The target is the YdeI/OmpD-associated family protein from Thermocaproicibacter melissae.

Target sequence: MMDDKKKSGAELPIGLMMSLAMNPDAMKNFSQLDDEKQSSVIRYIESANTGDEARTRIGDAVDELSKGNIQFFG

Starting minibinder sequence: SRSRRIVLRMMREEAAKAGLNAESAMARAERSKSPTAKLILRYLRNFLKLPVAEWSPGEKRALRAAIGGLFRMLRPIFDAE

Folding the sequences together gives this model.
Amino acid sequence: MMDDKKKSGAELPIGLMMSLAMNPDAMKNFSQLDDEKQSSVIRYIESANTGDEARTRIGDAVDELSKGNIQFFG
Amino acid sequence: SRSRRIVLRMMREEAAKAGLNAESAMARAERSKSPTAKLILRYLRNFLKLPVAEWSPGEKRALRAAIGGLFRMLRPIFDAE
């Protein structure tokens, strides 16, 4: 799985990285979150039990970030 | 490694489309005060570590598109600095 190929506590899941690379507003808003909020987004995505669940969570996070929402999912 | 060379070639090609040199853009992003530029640099560095030689053509196309998006985001950041 692409999402599992790079596991590090400090690194983003690859699916999130690729989705943010395609959404400038979401990328900007994510980059402006403090470390705790960025970690919460990452934990929300990494806690998914299946690849399909992970993809859904990434889409939800990116959609909310593109709108300027900083609330966490999960 | 072969995977790193594949990604570096993608980066050079995509940066050129955005009017940038991949290597100088990454060096400039490292010195930038923009959180977005620093995050873009982190992504590019992570992409260079991926084992893309084993990836499908579709996965490689998706990565190339992501790399292109990142360099397109860098250009206006640099222009504003």

All structures and binding effects here are computed predictions, untested by experiment.

## Round 1

Problem: What is the expected binding outcome of the binder replacements T36E and N46Q?

Solution: Probably improved binding, so this design becomes the reference, the running best on which later replacements are made and judged. In helix 3, position 36 trades a hydrogen bond to target S31 for packing against target M27 and K28, whose positive charge may suit glutamate. Q46 rests on target M17, which N46 only grazed. Either replacement could be responsible.

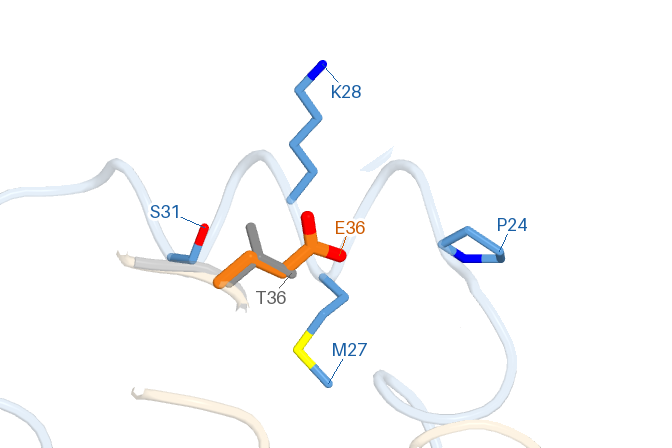
T36E, with the old side chain gray, the new one orange, and target P24, M27, K28 and S31 blue. In every panel, a dashed line is a polar contact in that particular model; only those that persist from model to model count as bonds in the text.

## Round 2

Problem: Does A65E make the association more or less stable?

Solution: More stable, by prediction, and E65 is kept. Both side chains at this helix 4 position touch target M22, so the contacts leave the gain unexplained.

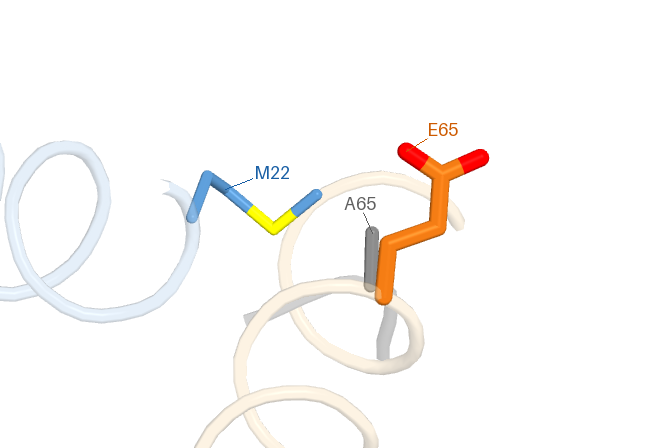
A65E beside target M22.

## Round 3

Problem: Is K17A with R42K enhancing, neutral or detrimental for affinity?

Solution: Enhancing, in the model, and both join the reference. R42 in helix 3 only skimmed the target, whereas K42 forms a salt bridge with target E11, although binder Q46 loses contact with that residue. The charge pairing may help, but K17A, with no lasting target contact in helix 1, is not tested separately.

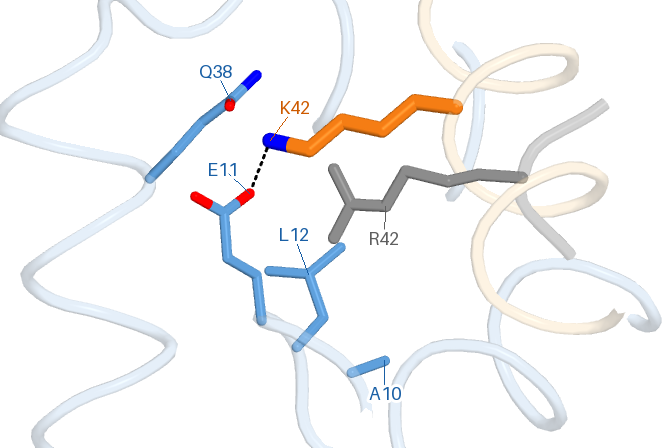
R42K with target A10, E11, L12 and Q38.

## Round 4

Problem: Does M73Y improve binding, or is it a liability?

Solution: It's a large predicted liability. In helix 4, tyrosine gains a hydrogen bond to the target's P24 backbone but loses methionine's contact with target A21, while binder E36 leaves target M27. A flexible chain may fit here better than a rigid ring.

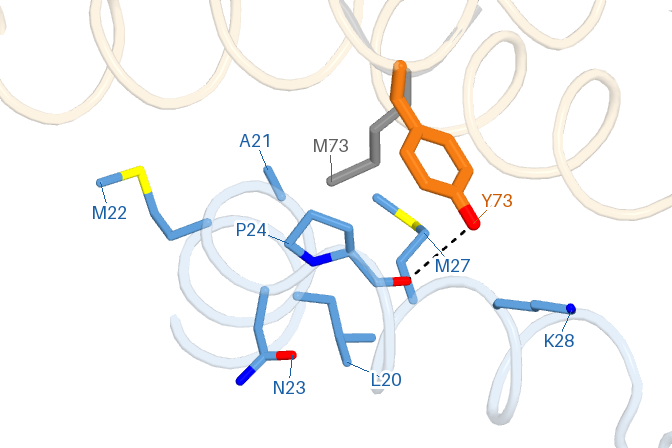
M73Y with target A21, P24 and M27.

## Round 5

Problem: Could you help me understand how F47A and E65R affect target recognition?

Solution: Predicted recognition suffers greatly. Removing the ring at 47 costs its contact with target M17, and binder Q46 moves from that methionine to target L12. R65 still touches target M22 but reverses the charge. Lost hydrophobic packing is a plausible cause, though either replacement may contribute.

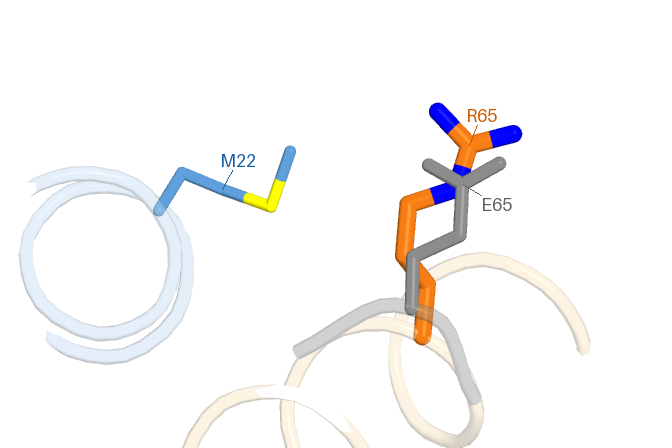
E65R beside target M22.

## Round 6

Problem: What binding outcome is expected from W55M and A66M?

Solution: Probably much diminished binding. In the reference, loop residue W55 covers target I14, and A66 in helix 4 meets target M18. The variant cannot be placed reliably, so lost aromatic surface and crowding at 66 are only guesses.

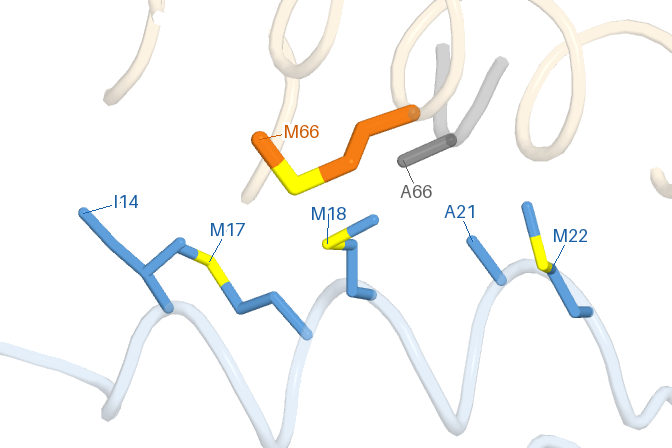
A66M with target M18 and its neighbours.

## Round 7

Problem: Do Q46F and E65M make the association more or less stable?

Solution: Less stable, as modelled. F46 still meets target M17, and M65 still meets target M22. Both exchange polar groups for hydrophobic ones, but the unchanged partners offer no clear explanation.

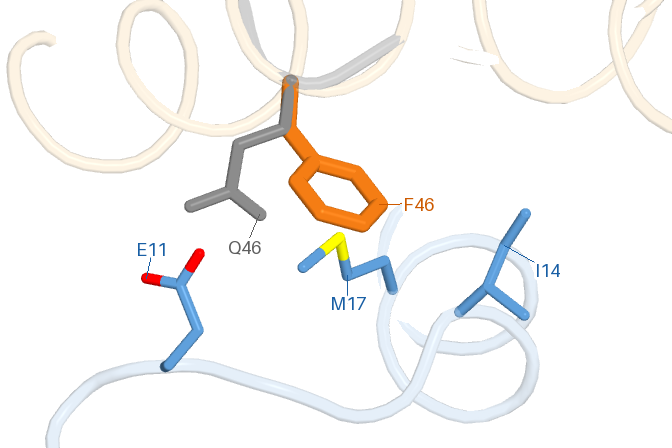
Q46F with target E11, I14 and M17, the old binder overlaid on the new pose.

## Round 8

Problem: Would you classify I40M as enhancing, neutral or detrimental for affinity?

Solution: Strongly detrimental, by prediction. Methionine in helix 3 settles against target M27, which isoleucine hardly reached. The added contact does not explain the loss; perhaps the branched isoleucine better supports the binder's own packing.

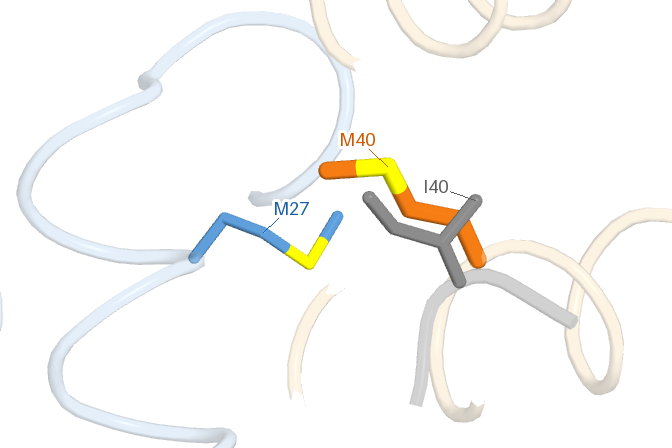
I40M beside target M27.

## Round 9

Problem: Is L39F an improvement or a liability for binding?

Solution: A major liability, in the model. Phenylalanine keeps leucine's contacts with target M27, F30 and S31 and adds target L12. However, binder P35 and E36 lose target S31 and M27 respectively, suggesting that the bulkier ring displaces this part of helix 3.

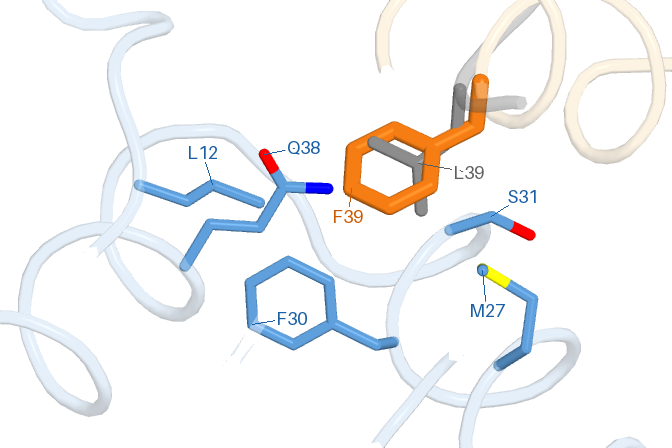
L39F among target L12, M27, F30 and S31.

## Round 10

Problem: How does E36V affect recognition of the target?

Solution: Computed recognition suffers badly. Valine keeps target K28 but loses target M27, and binder E65 parts from target M22. Glutamate's reach and negative charge may both matter at 36.

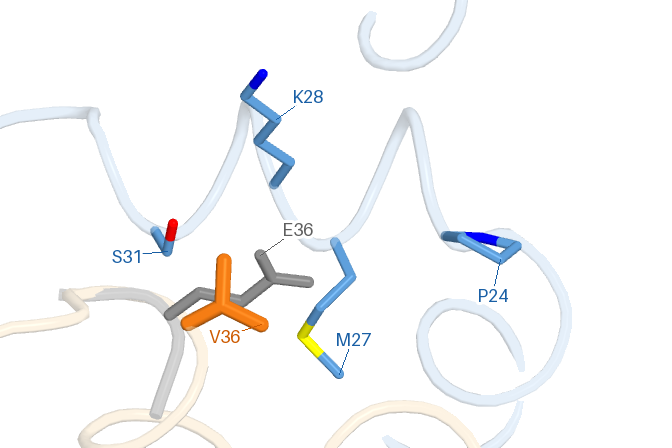
E36V with target P24, M27, K28 and S31.

## Round 11

Problem: What is Q46W expected to do to binding?

Solution: Probably diminish it sharply. Tryptophan lies against target P13 instead of M17, and the binder shifts. Binder L70 gains target M17, but binder Y43 loses target L12, L20 and M27. The large ring seems hard to accommodate in the original arrangement.

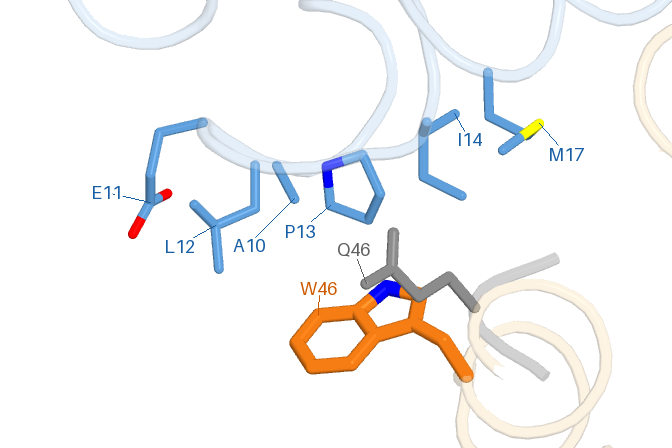
Q46W with target L12, P13 and M17.

## Round 12

Problem: Is the association more or less stable with E36A and L39R?

Solution: Far less stable, by prediction. No trustworthy arrangement emerges, so the new contacts are unknown. Alanine may forfeit glutamate's hold on target M27 and K28, while arginine may bring charge against the hydrophobic target M27 and F30.

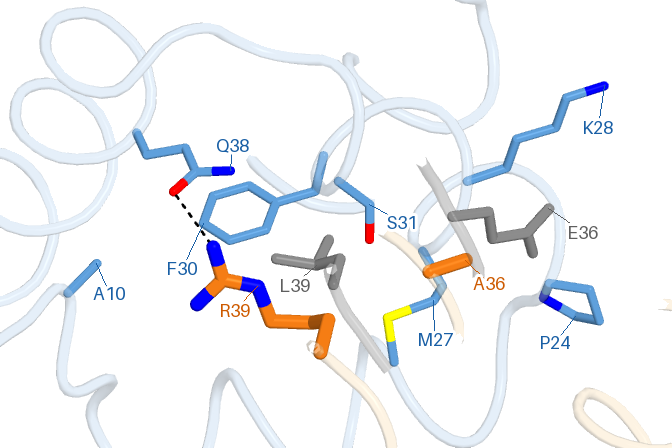
L39R and E36A with target M27, K28, F30 and S31.

## Round 13

Problem: Are A66V and M73K together enhancing, neutral or detrimental for affinity?

Solution: Highly detrimental, as computed. Valine adds bulk where alanine met target M18, and lysine adds charge where methionine lay on target A21, P24 and M27. Either could disturb helix 4's fit, but the modelled complex is too uncertain to tell.

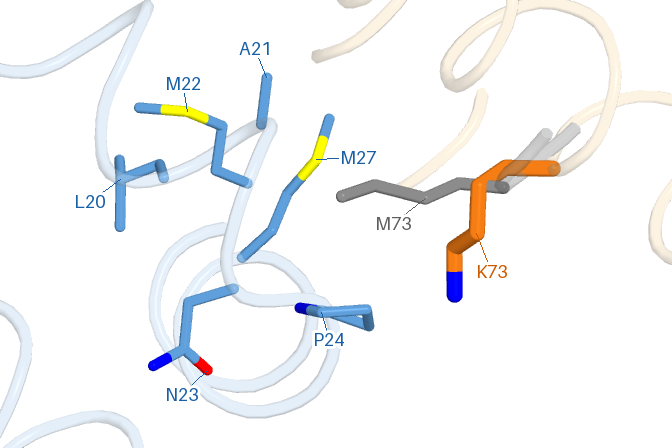
M73K with target A21, P24 and M27.

## Round 14

Problem: Do E36R and F47L improve binding, or are they a liability?

Solution: They're a severe predicted liability. R36 retains target M27 and K28, and L47 retains target M17, while binder E65 loses target M22. Repulsion between arginine and the target lysine could contribute, as could leucine's smaller surface.

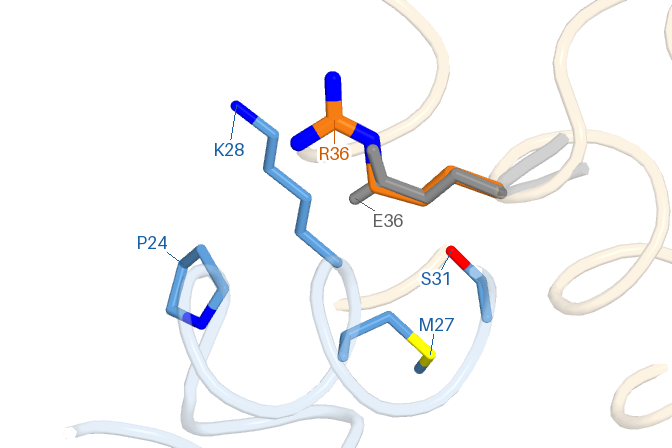
E36R with target P24, M27, K28 and S31.

## Round 15

Problem: Can you explain what P35T and A66F do to recognition?

Solution: Modelled recognition suffers greatly. In the reference, P35 touches target S31 and A66 touches target M18; the variant has no dependable placement. All three larger residues tried at 66 share this result, suggesting limited room, though each comes with a second replacement.

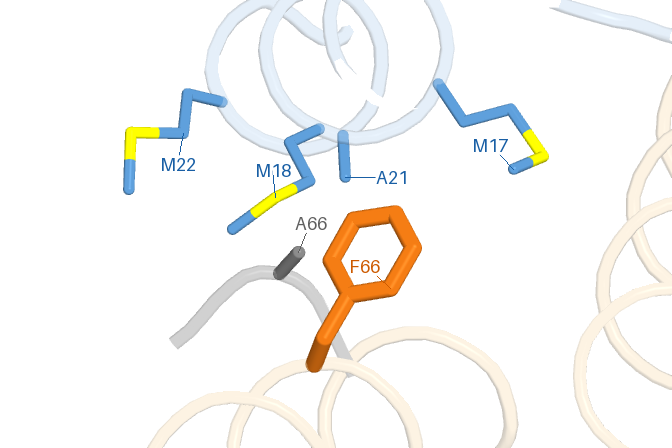
A66F with target M17, M18, A21 and M22.

## Round 16

Problem: What is the expected binding outcome of E36Q and E65Y?

Solution: Probably much weaker binding. Q36 keeps target M27 and K28 and adds a backbone hydrogen bond to target S31, while Y65 only brushes target M22. Both replacements remove a negative charge, and their effects cannot be separated.

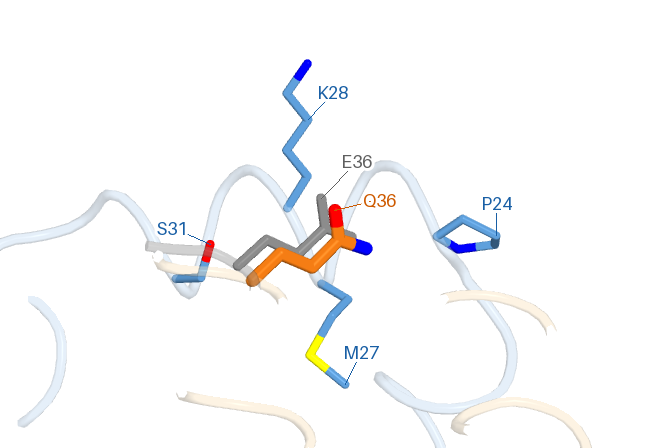
E36Q with target P24, M27, K28 and S31.

## Round 17

Problem: Do E36Q and L39H make the association more or less stable?

Solution: Less stable, according to the prediction. Q36 preserves its packing partners. H39 keeps target F30 and S31 and hydrogen-bonds to target Q38, but loses target M27. The new bond may not repay the lost hydrophobic contact or the missing charge at 36.

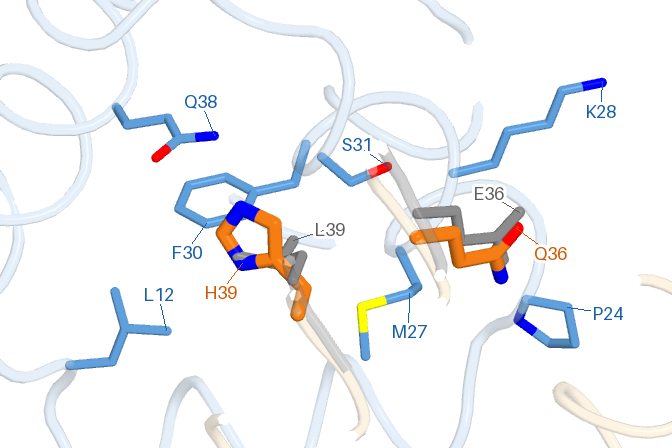
L39H and E36Q with target M27, K28, F30, S31 and Q38.

## Round 18

Problem: Is Y43I enhancing, neutral or detrimental for affinity?

Solution: Strongly enhancing, by prediction, and I43 is kept. Isoleucine retains target L12, M17 and M27 but gives up target L20, and binder E65 loses target M22. Meanwhile, binder I40 gains target M27, binder Q46 gains target E11, and binder K42 hydrogen-bonds to the target's A10 backbone. The smaller side chain may let helix 3 sit more snugly.

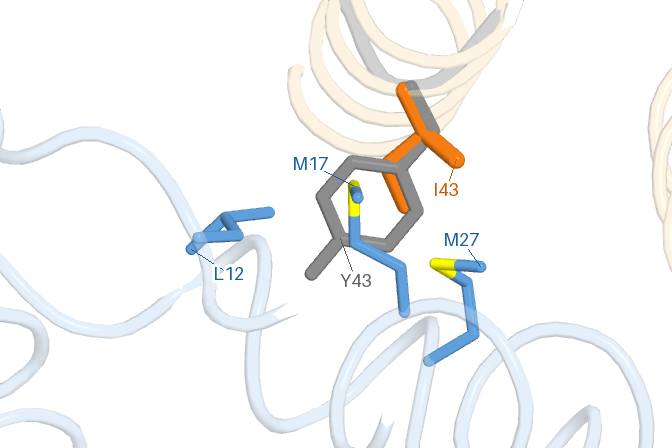
Y43I with target L12, M17 and M27, the old binder overlaid on the new pose.

## What the target wants

The best design carries K17A, T36E, R42K, Y43I, N46Q and A65E. Its interface is confidently modelled, and it is predicted to bind far better than the start.

Final sequence: SRSRRIVLRMMREEAAAAGLNAESAMARAERSKSPEAKLILKILRQFLKLPVAEWSPGEKRALREAIGGLFRMLRPIFDAE

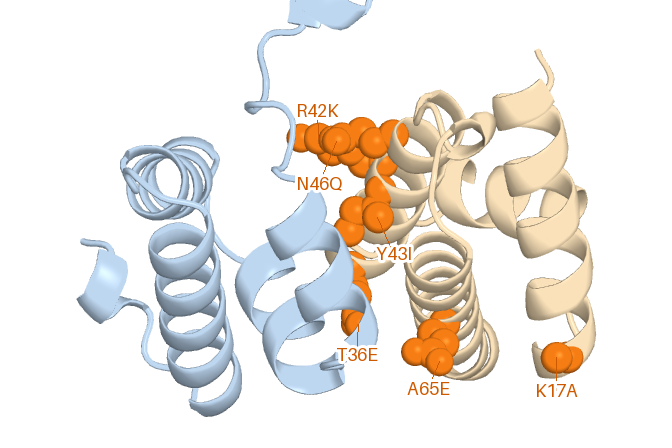
The final complex, with the target pale blue, the binder pale orange and side chains that differ from the start as orange spheres.

The predictions favor a closely fitted hydrophobic face against the target's methionine-rich surface. On binder helix 3, L39, I40, a compact I43 and an aromatic F47 cover target L12, M17, M18, M27 and F30. Binder loop residues L50 and W55 cover target I14. On helix 4, L63 and a small A66 meet target M18, while L70 and a flexible M73 meet target A21.

Around this face they favor polar binder residues: glutamate at 36 beside target K28, lysine at 42 and glutamine at 46 along the target's A10–L12 loop, and glutamate at 65, although it has no steady final contact.

They disfavor phenylalanine at 39, tryptophan at 46, tyrosine at 73, methionine at 40 and valine at 36. Paired replacements also caution, less conclusively, against enlarging 66, shrinking 47, or placing positive charge at 36, 39, 65 or 73.